# Shaping a nanobody against 2-(R)-hydroxypropyl-CoM dehydrogenase

The target is 2-(R)-hydroxypropyl-CoM dehydrogenase: MSGRLSGKIAIITGAGQQPGSTPGNGRATAIRFAQEGATCVLVDINRDFAEETREMIGEDKALVLAADVTEEAACRNIVGETLDTFGRIDILHNNVGMSKGDRATTDLDADVWDRIMTLNLKSMFMLCKAALPSMRERRSGSIINISSTSSLSMRPTVAYKTSKGAINTFTQHIAAENARFGVRANVIVPGLIDTPMAIERRAAETGRTREEIRAERDAMVPMGHMGEALDVANAAVFLASDEAKYITGALLPVDGGLLLKRG

The starting nanobody, numbered sequentially along its chain: EVQLLESGGGLVQPGGSLRLSCAASGFYFEDWVMSWVRQAPGKGPEWVSGIAAPGDKTYYADSVKGRFTISRDNSKNTLYLQMNSLRAEDTAVYYCARREPDDDGLGYGYRGQGTLVTVSS

Predicted starting complex, target first:
Amino acid sequence: MSGRLSGKIAIITGAGQQPGSTPGNGRATAIRFAQEGATCVLVDINRDFAEETREMIGEDKALVLAADVTEEAACRNIVGETLDTFGRIDILHNNVGMSKGDRATTDLDADVWDRIMTLNLKSMFMLCKAALPSMRERRSGSIINISSTSSLSMRPTVAYKTSKGAINTFTQHIAAENARFGVRANVIVPGLIDTPMAIERRAAETGRTREEIRAERDAMVPMGHMGEALDVANAAVFLASDEAKYITGALLPVDGGLLLKRG
Amino acid sequence: EVQLLESGGGLVQPGGSLRLSCAASGFYFEDWVMSWVRQAPGKGPEWVSGIAAPGDKTYYADSVKGRFTISRDNSKNTLYLQMNSLRAEDTAVYYCARREPDDDGLGYGYRGQGTLVTVSS
């Protein structure tokens, strides 16, 4: 076999990224899936960012769909275009999320709560709802939902962690619901990953240097350093592949031991 | 429960020195990055300094570099801040904080009740 995902059709959301010195998780996952032989449907609200990912993969290995996954019609269209073009969906990788504007419970505007919950949780529900009928009919499929260590640990802001905790429960529900059809659903739980969103946003918001922010984040991780987007991507390849054929409903930390800290 | 208790604040003249202490309990102190954060009257919180769990790396805001030294004694569950060459702008309530991971970069997680430092002639 030429690759672990050979012949598989994968939808990856959040597959573009803003400029930065390191890759984001969605782009890294799309590249790794293509390297393993998957044909990728690259979904991002910003077409140009997703087109950059397609250029890195090779144009004959990827299709770009610019879409806002907070809209149900857009989610139906992503699945519809994929089925019209390729006839199947083997992998759904739900990676879109954000935490901008999150606050402590008493300080958080309800509109910000709604935006975070819609983007992080409702979008994954709508894409799964659209994709599952095809996966069930084929009796084959792998759904991978990106959560966060924040879902399982202390975080001083409320909406992001709530959305990520709900993703864990939602994923286990659909794993149980669809197991009899041979469709798997699993969660990746990333810790502190060195991505442009993580580093650049914090530098802008706090005025601290990138080096200070990286060093402090490295120090929080038991392994002594942040993860890379490639670490998340490699876990996604495994869960998407037939090597994981008996794994469903799992929460897989990719966190360098962060959740194991005592206290 | 996590408890952090700051001490050592007081009134000092410009150019003077103070040493702050923070007694930690209720968690494995040696596993956590610890920080000092201060809040001047009428201002938002400001990160001052941080120290890695084993104590081998220290970090400082530009405003305090060269004047403040953070240290820790993991055998006594105690965090310290040596403050030298104090200036009027250093007047603030100083908080000991356990640094929690978060995506937003401004998390203060668990912190104590603070100790007041006043720099005044």

All structures and binding outcomes here are predictions, with no measurements behind them.

## The CDR3 loop

The first round swaps R98H in the binder's CDR3, and predicted binding is reduced. R98 only grazes target G263, yet with histidine the nanobody cannot be placed reliably. So faint a contact explains little; arginine may instead support the loop's shape.

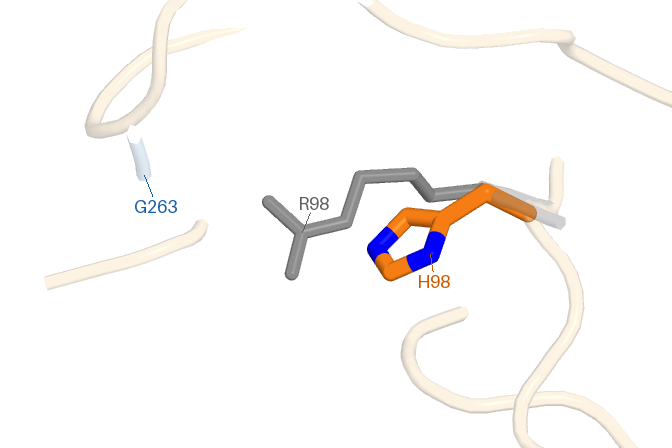
R98H near target G263, overlaid on the earlier pose, with the old side chain gray, the new one orange and target residues blue. In every panel, a dashed line is a polar contact in that particular model; some don't hold up in repeat predictions, and the text doesn't count them.

Next, G105Y is predicted to be beneficial, and this design becomes the current lead. Glycine makes no lasting target contact, whereas tyrosine lies against target R103 and T157 and hydrogen-bonds to R103. A ring with a polar tip plausibly suits this polar patch. Elsewhere, binder D102 gains a salt bridge to target R217, while binder W47 and D103 settle against target E212 and P156, respectively.

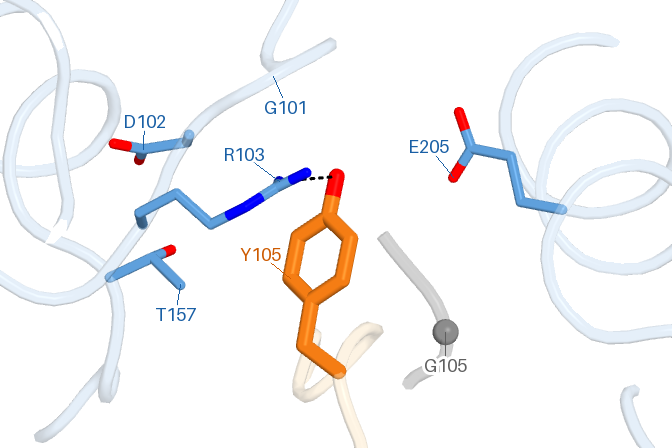
G105Y among target G101, D102, R103, T157 and E205, with the old binder overlaid on the new pose.

With L106G, the modelled interface deteriorates. Neither residue holds a steady contact with the target, but binder D102 loses its bridge to target R217, and binder Y108 leaves target R103 and T157. Glycine's flexibility may loosen the loop that positions them.

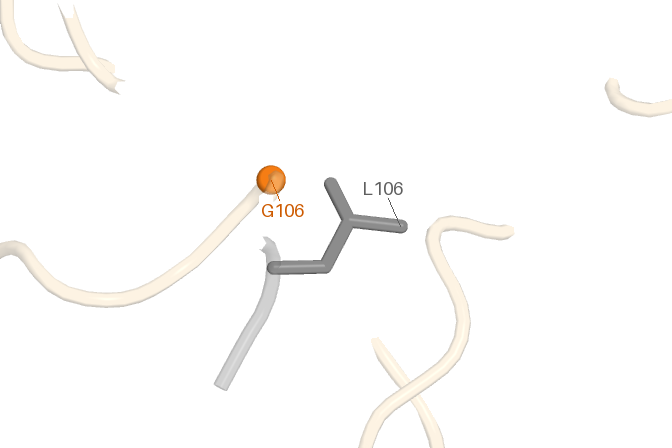
L106G, with no target residue close enough to draw.

R99L is predicted to bind worse than the current lead. The arginine sits near the like charge of target R208, but also rests against target E216 and forms a salt bridge with it. Leucine cannot make that bridge, and in this design it yields no dependable pose.

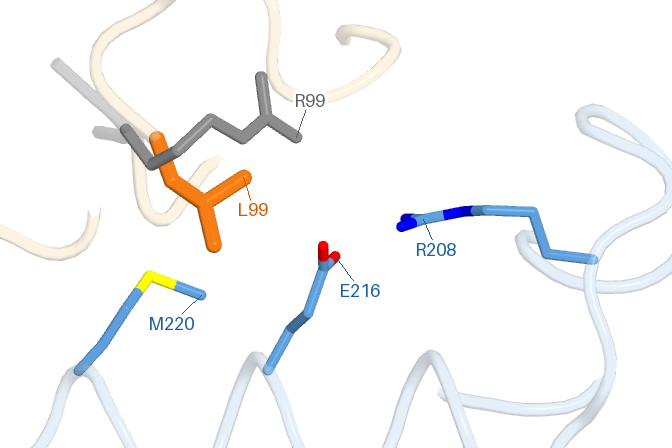
R99L with target R208, E216 and M220.

## CDR1 and the target's C-terminal tail

Predicted binding is essentially unchanged by D31E, so D31 stays. Both acids form a salt bridge with target R262 and hydrogen-bond to its backbone. The longer glutamate adds packing against R262, but binder E30 loses its own bridge to that arginine, so gain and loss may cancel.

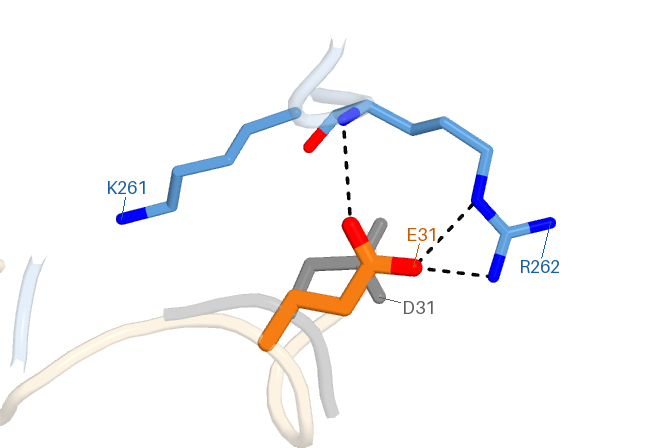
D31E beside target K261 and R262.

## Around target P156 and L192

G109Q lowers predicted affinity. Glutamine presses against target P156, which glycine only brushes, and binder R99 and L106 pick up target M220 and T206, respectively. Binder D104 also escapes the like charge of target E205. However, binder D102 loses its salt bridges to target R202 and R217, which may outweigh those gains.

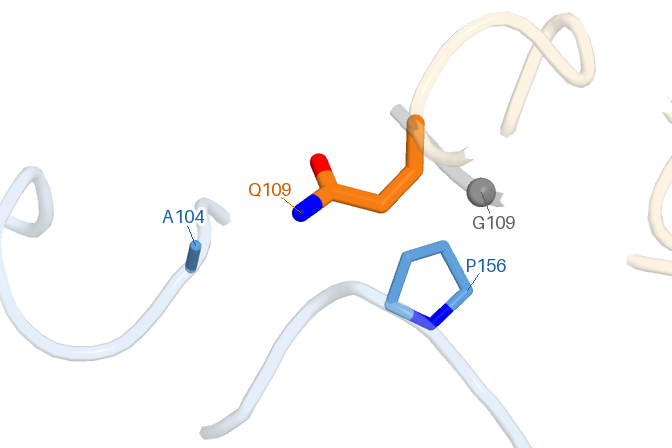
G109Q with target A104 and P156.

The next swap, P101G, is predicted to be deleterious. Proline nestles against target L192 and L258, while the glycine variant finds no convincing placement. Glycine removes both nonpolar surface and backbone rigidity, and either could matter.

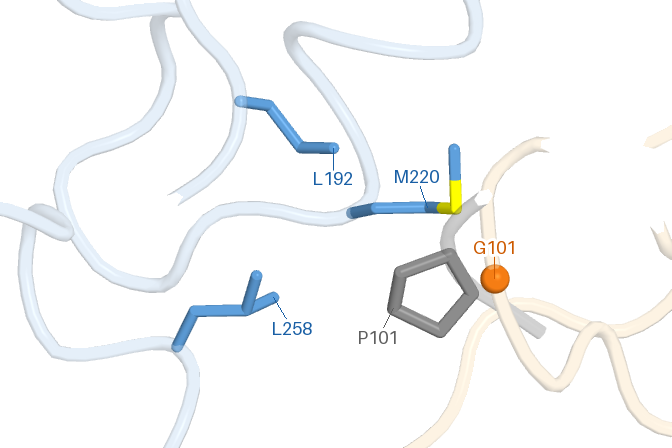
P101G with target L192, M220 and L258.

At the same position, P101I is predicted to bind far worse. Isoleucine is hydrophobic enough for target L192 and L258, yet no reliable pose emerges. Taken with the glycine result, this suggests that the site depends on proline's compact ring or the bend it imposes.

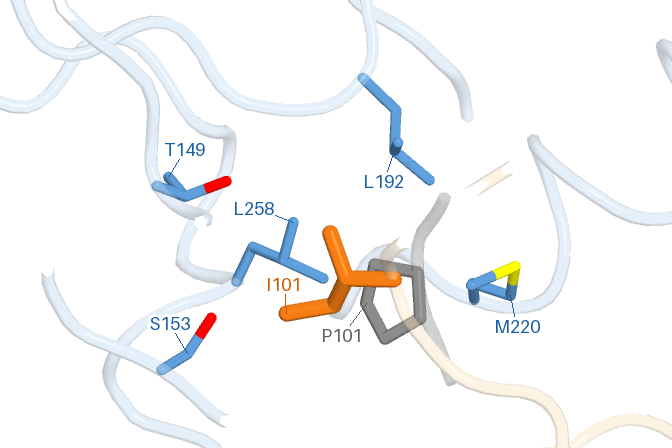
P101I among target T149, S153, L192, M220 and L258.

Predicted binding is reduced with G109N. Glycine's light touch on target P156 gives way to a complex too uncertain to interpret. Since both amides fare worse, the loop may need glycine's small size or backbone freedom here.

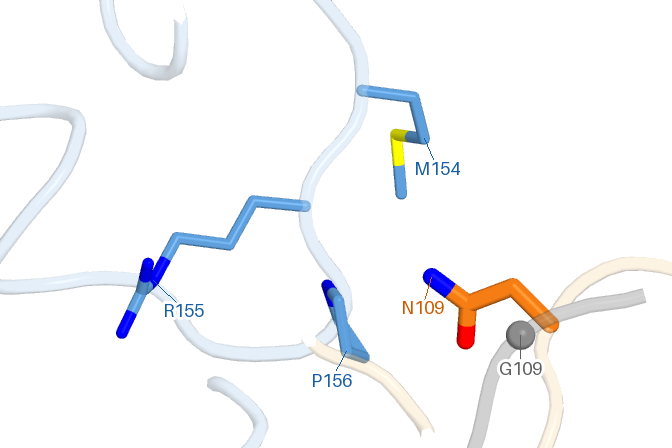
G109N near target M154, R155 and P156.

For D103W, predicted affinity is lower. Aspartate lies against target P156, and the tryptophan variant has no well-defined position on the target. The large ring may not fit, or the negative charge may be missed at this arginine-rich site.

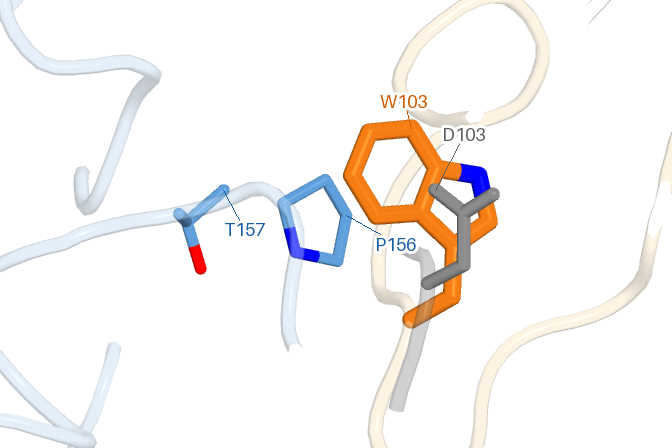
D103W beside target P156 and T157.

## The target's M220 helix and nearby loops

V33I, in CDR1, is predicted to be strongly deleterious. Valine sits against A219 and M220 on a target helix. Isoleucine adds just one carbon, yet the binder no longer docks with any certainty, which suggests there is little room to spare.

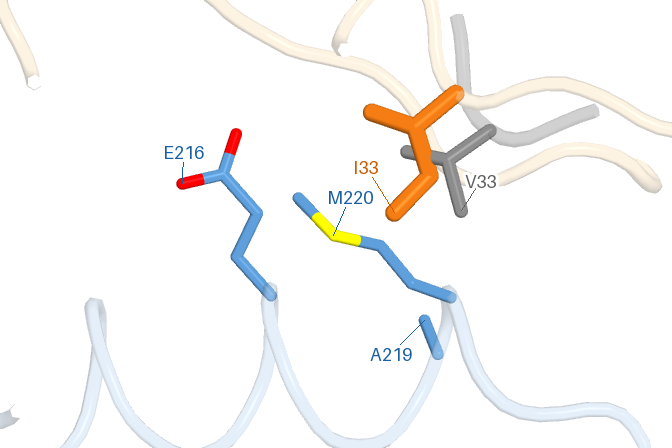
V33I with target E216, A219 and M220.

Back in CDR3, D103I sharply reduces predicted binding. Where aspartate meets target P156, isoleucine gives no trustworthy arrangement. Two differently shaped hydrophobic residues have now fared worse, pointing to a preference for something small and polar or acidic.

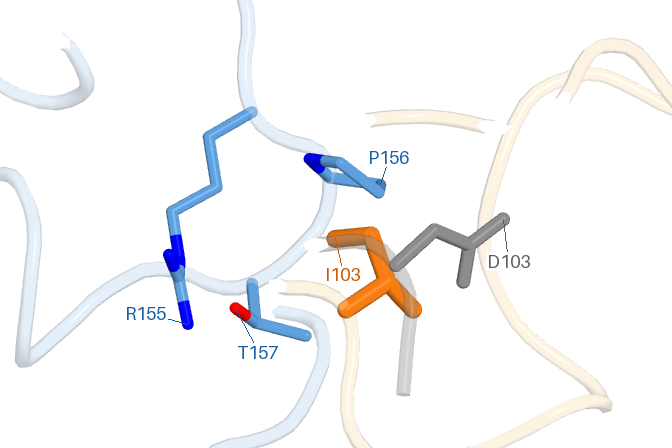
D103I near target R155, P156 and T157.

With V33A, predicted binding is improved, and the swap joins G105Y in the current lead. Alanine keeps valine's contact with target A219 but gives up M220, and binder Y108 loses its packing on target R103 and T157. Lost contacts alone do not explain a gain. Still, the order of alanine, then valine, then isoleucine suggests that less bulk lets the binder sit more comfortably against the helix.

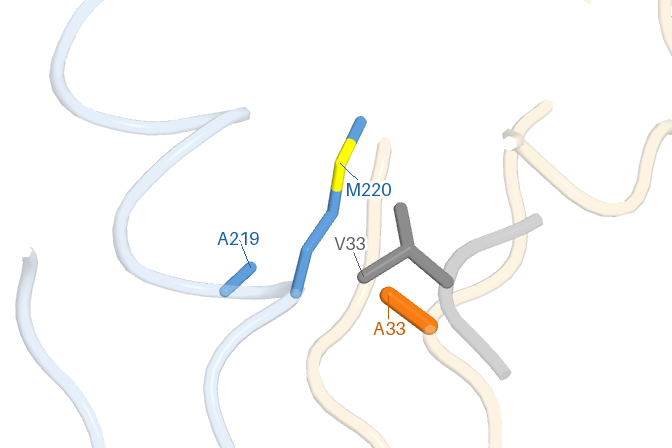
V33A beside target A219 and M220.

The modelled interface deteriorates badly with Y108M. In the current lead, tyrosine rests on target A104 and P156 and hydrogen-bonds to target D107; methionine holds no stable contact. Binder R99 gains target M220, and binder P101 trades M220 for target L192, but this apparently cannot make up for the missing ring and hydroxyl.

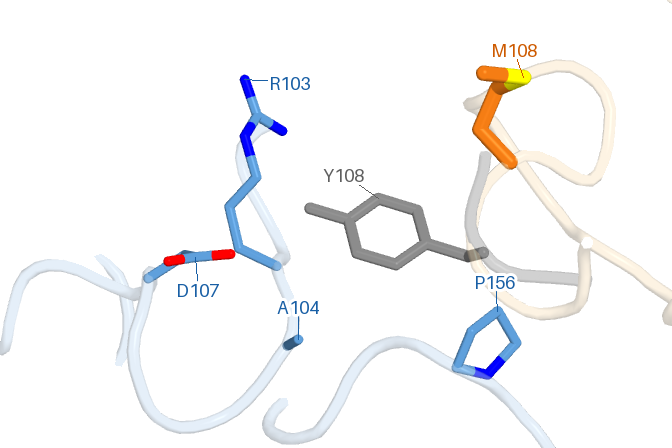
Y108M with target R103, A104, D107 and P156.

R99L comes up again, and this time predicted affinity is much higher, so it enters the current lead. Leucine gives up the salt bridge to target E216, removes the positive charge near target R208, and packs against E216 and M220. The pose shifts: binder D31, Y59 and P101 gain contacts with target K261, E216 and L192, respectively. Binder D102 and D104 lose their bridges to target R202, while D104 moves clear of target E205.

Only V33A separates this design from the earlier R99L variant. A plausible reading is that alanine makes room for leucine to reach the helix. A swap rejected in one background can therefore be worth revisiting in another.

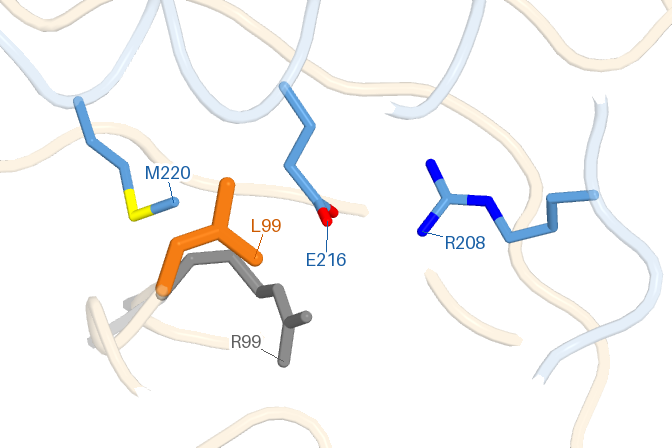
R99L with target R208, E216 and M220.

## Around target G263

R98S is predicted to bind far worse. Arginine still only skims target G263, but serine leaves the binding mode unresolved. As with histidine, a structural role within the binder seems a likelier cause than the lost contact.

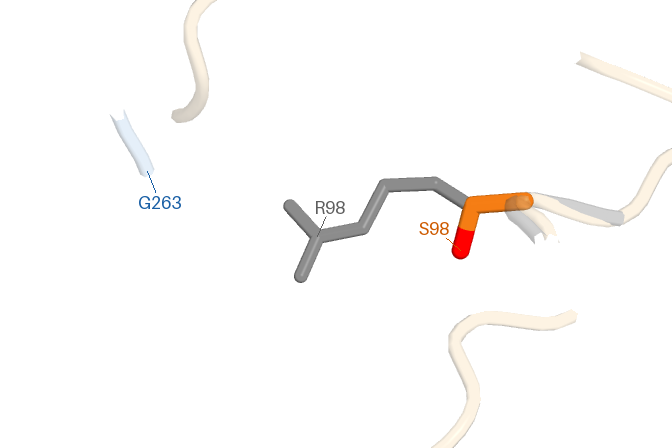
R98S near target G263, overlaid on the earlier pose.

Predicted binding is greatly reduced by Y28P. This CDR1 tyrosine leans on target R262, and its backbone hydrogen-bonds to that of target G263. The proline variant has no credible pose, perhaps because proline lacks both the aromatic ring and a backbone NH, and also constrains the loop.

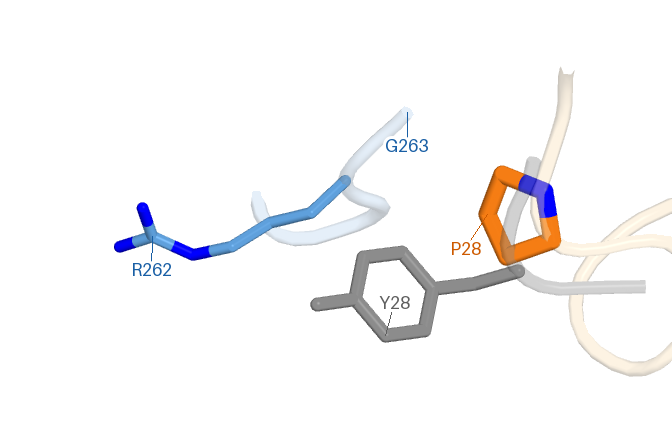
Y28P beside target R262 and G263.

## What this target wants

The best design overall carries V33A/R99L/G105Y and is predicted to bind far better than the start, with a confidently modelled interface.

Its sequence: EVQLLESGGGLVQPGGSLRLSCAASGFYFEDWAMSWVRQAPGKGPEWVSGIAAPGDKTYYADSVKGRFTISRDNSKNTLYLQMNSLRAEDTAVYYCARLEPDDDYLGYGYRGQGTLVTVSS

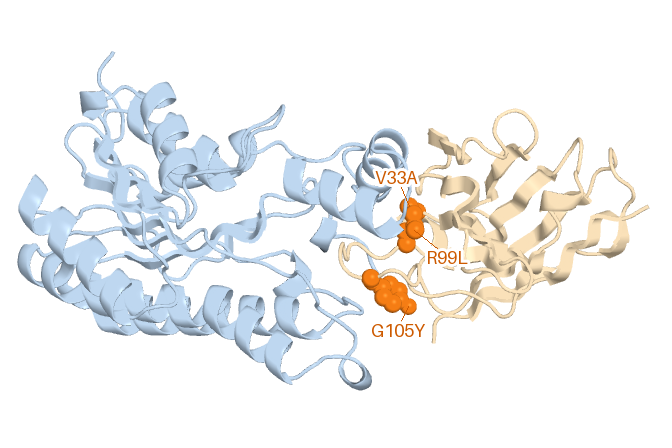
The final complex, with the target pale blue, the binder pale orange and the V33A/R99L/G105Y side chains as orange spheres.

Against the target helix bearing E216, A219 and M220, the predictions favor a small residue at binder position 33 and, only in its company, leucine at 99. Binder Y59 flanks this patch, and binder P101 fits against target L192 and M220.

At the target's tail, they favor keeping binder Y28 and W32 for aromatic packing and hydrogen bonds to the backbone, with acids at 30 and 31 facing target R262. Either aspartate or glutamate serves at 31.

In CDR3, binder D102, D103 and D104 pair with the target's arginines R155, R217 and R201, though only D103 was varied. Tyrosine is preferred to glycine at binder position 105, where it ends up against target P156, with a backbone hydrogen bond to target R202.

The predictions argue against extra bulk at binder position 33, large hydrophobic residues at 103, amides at 109, proline at 28, methionine at 108 and replacing P101. They also favor leaving binder R98, L106 and G109 alone: these make little direct contact with the target, but may hold CDR3 in shape.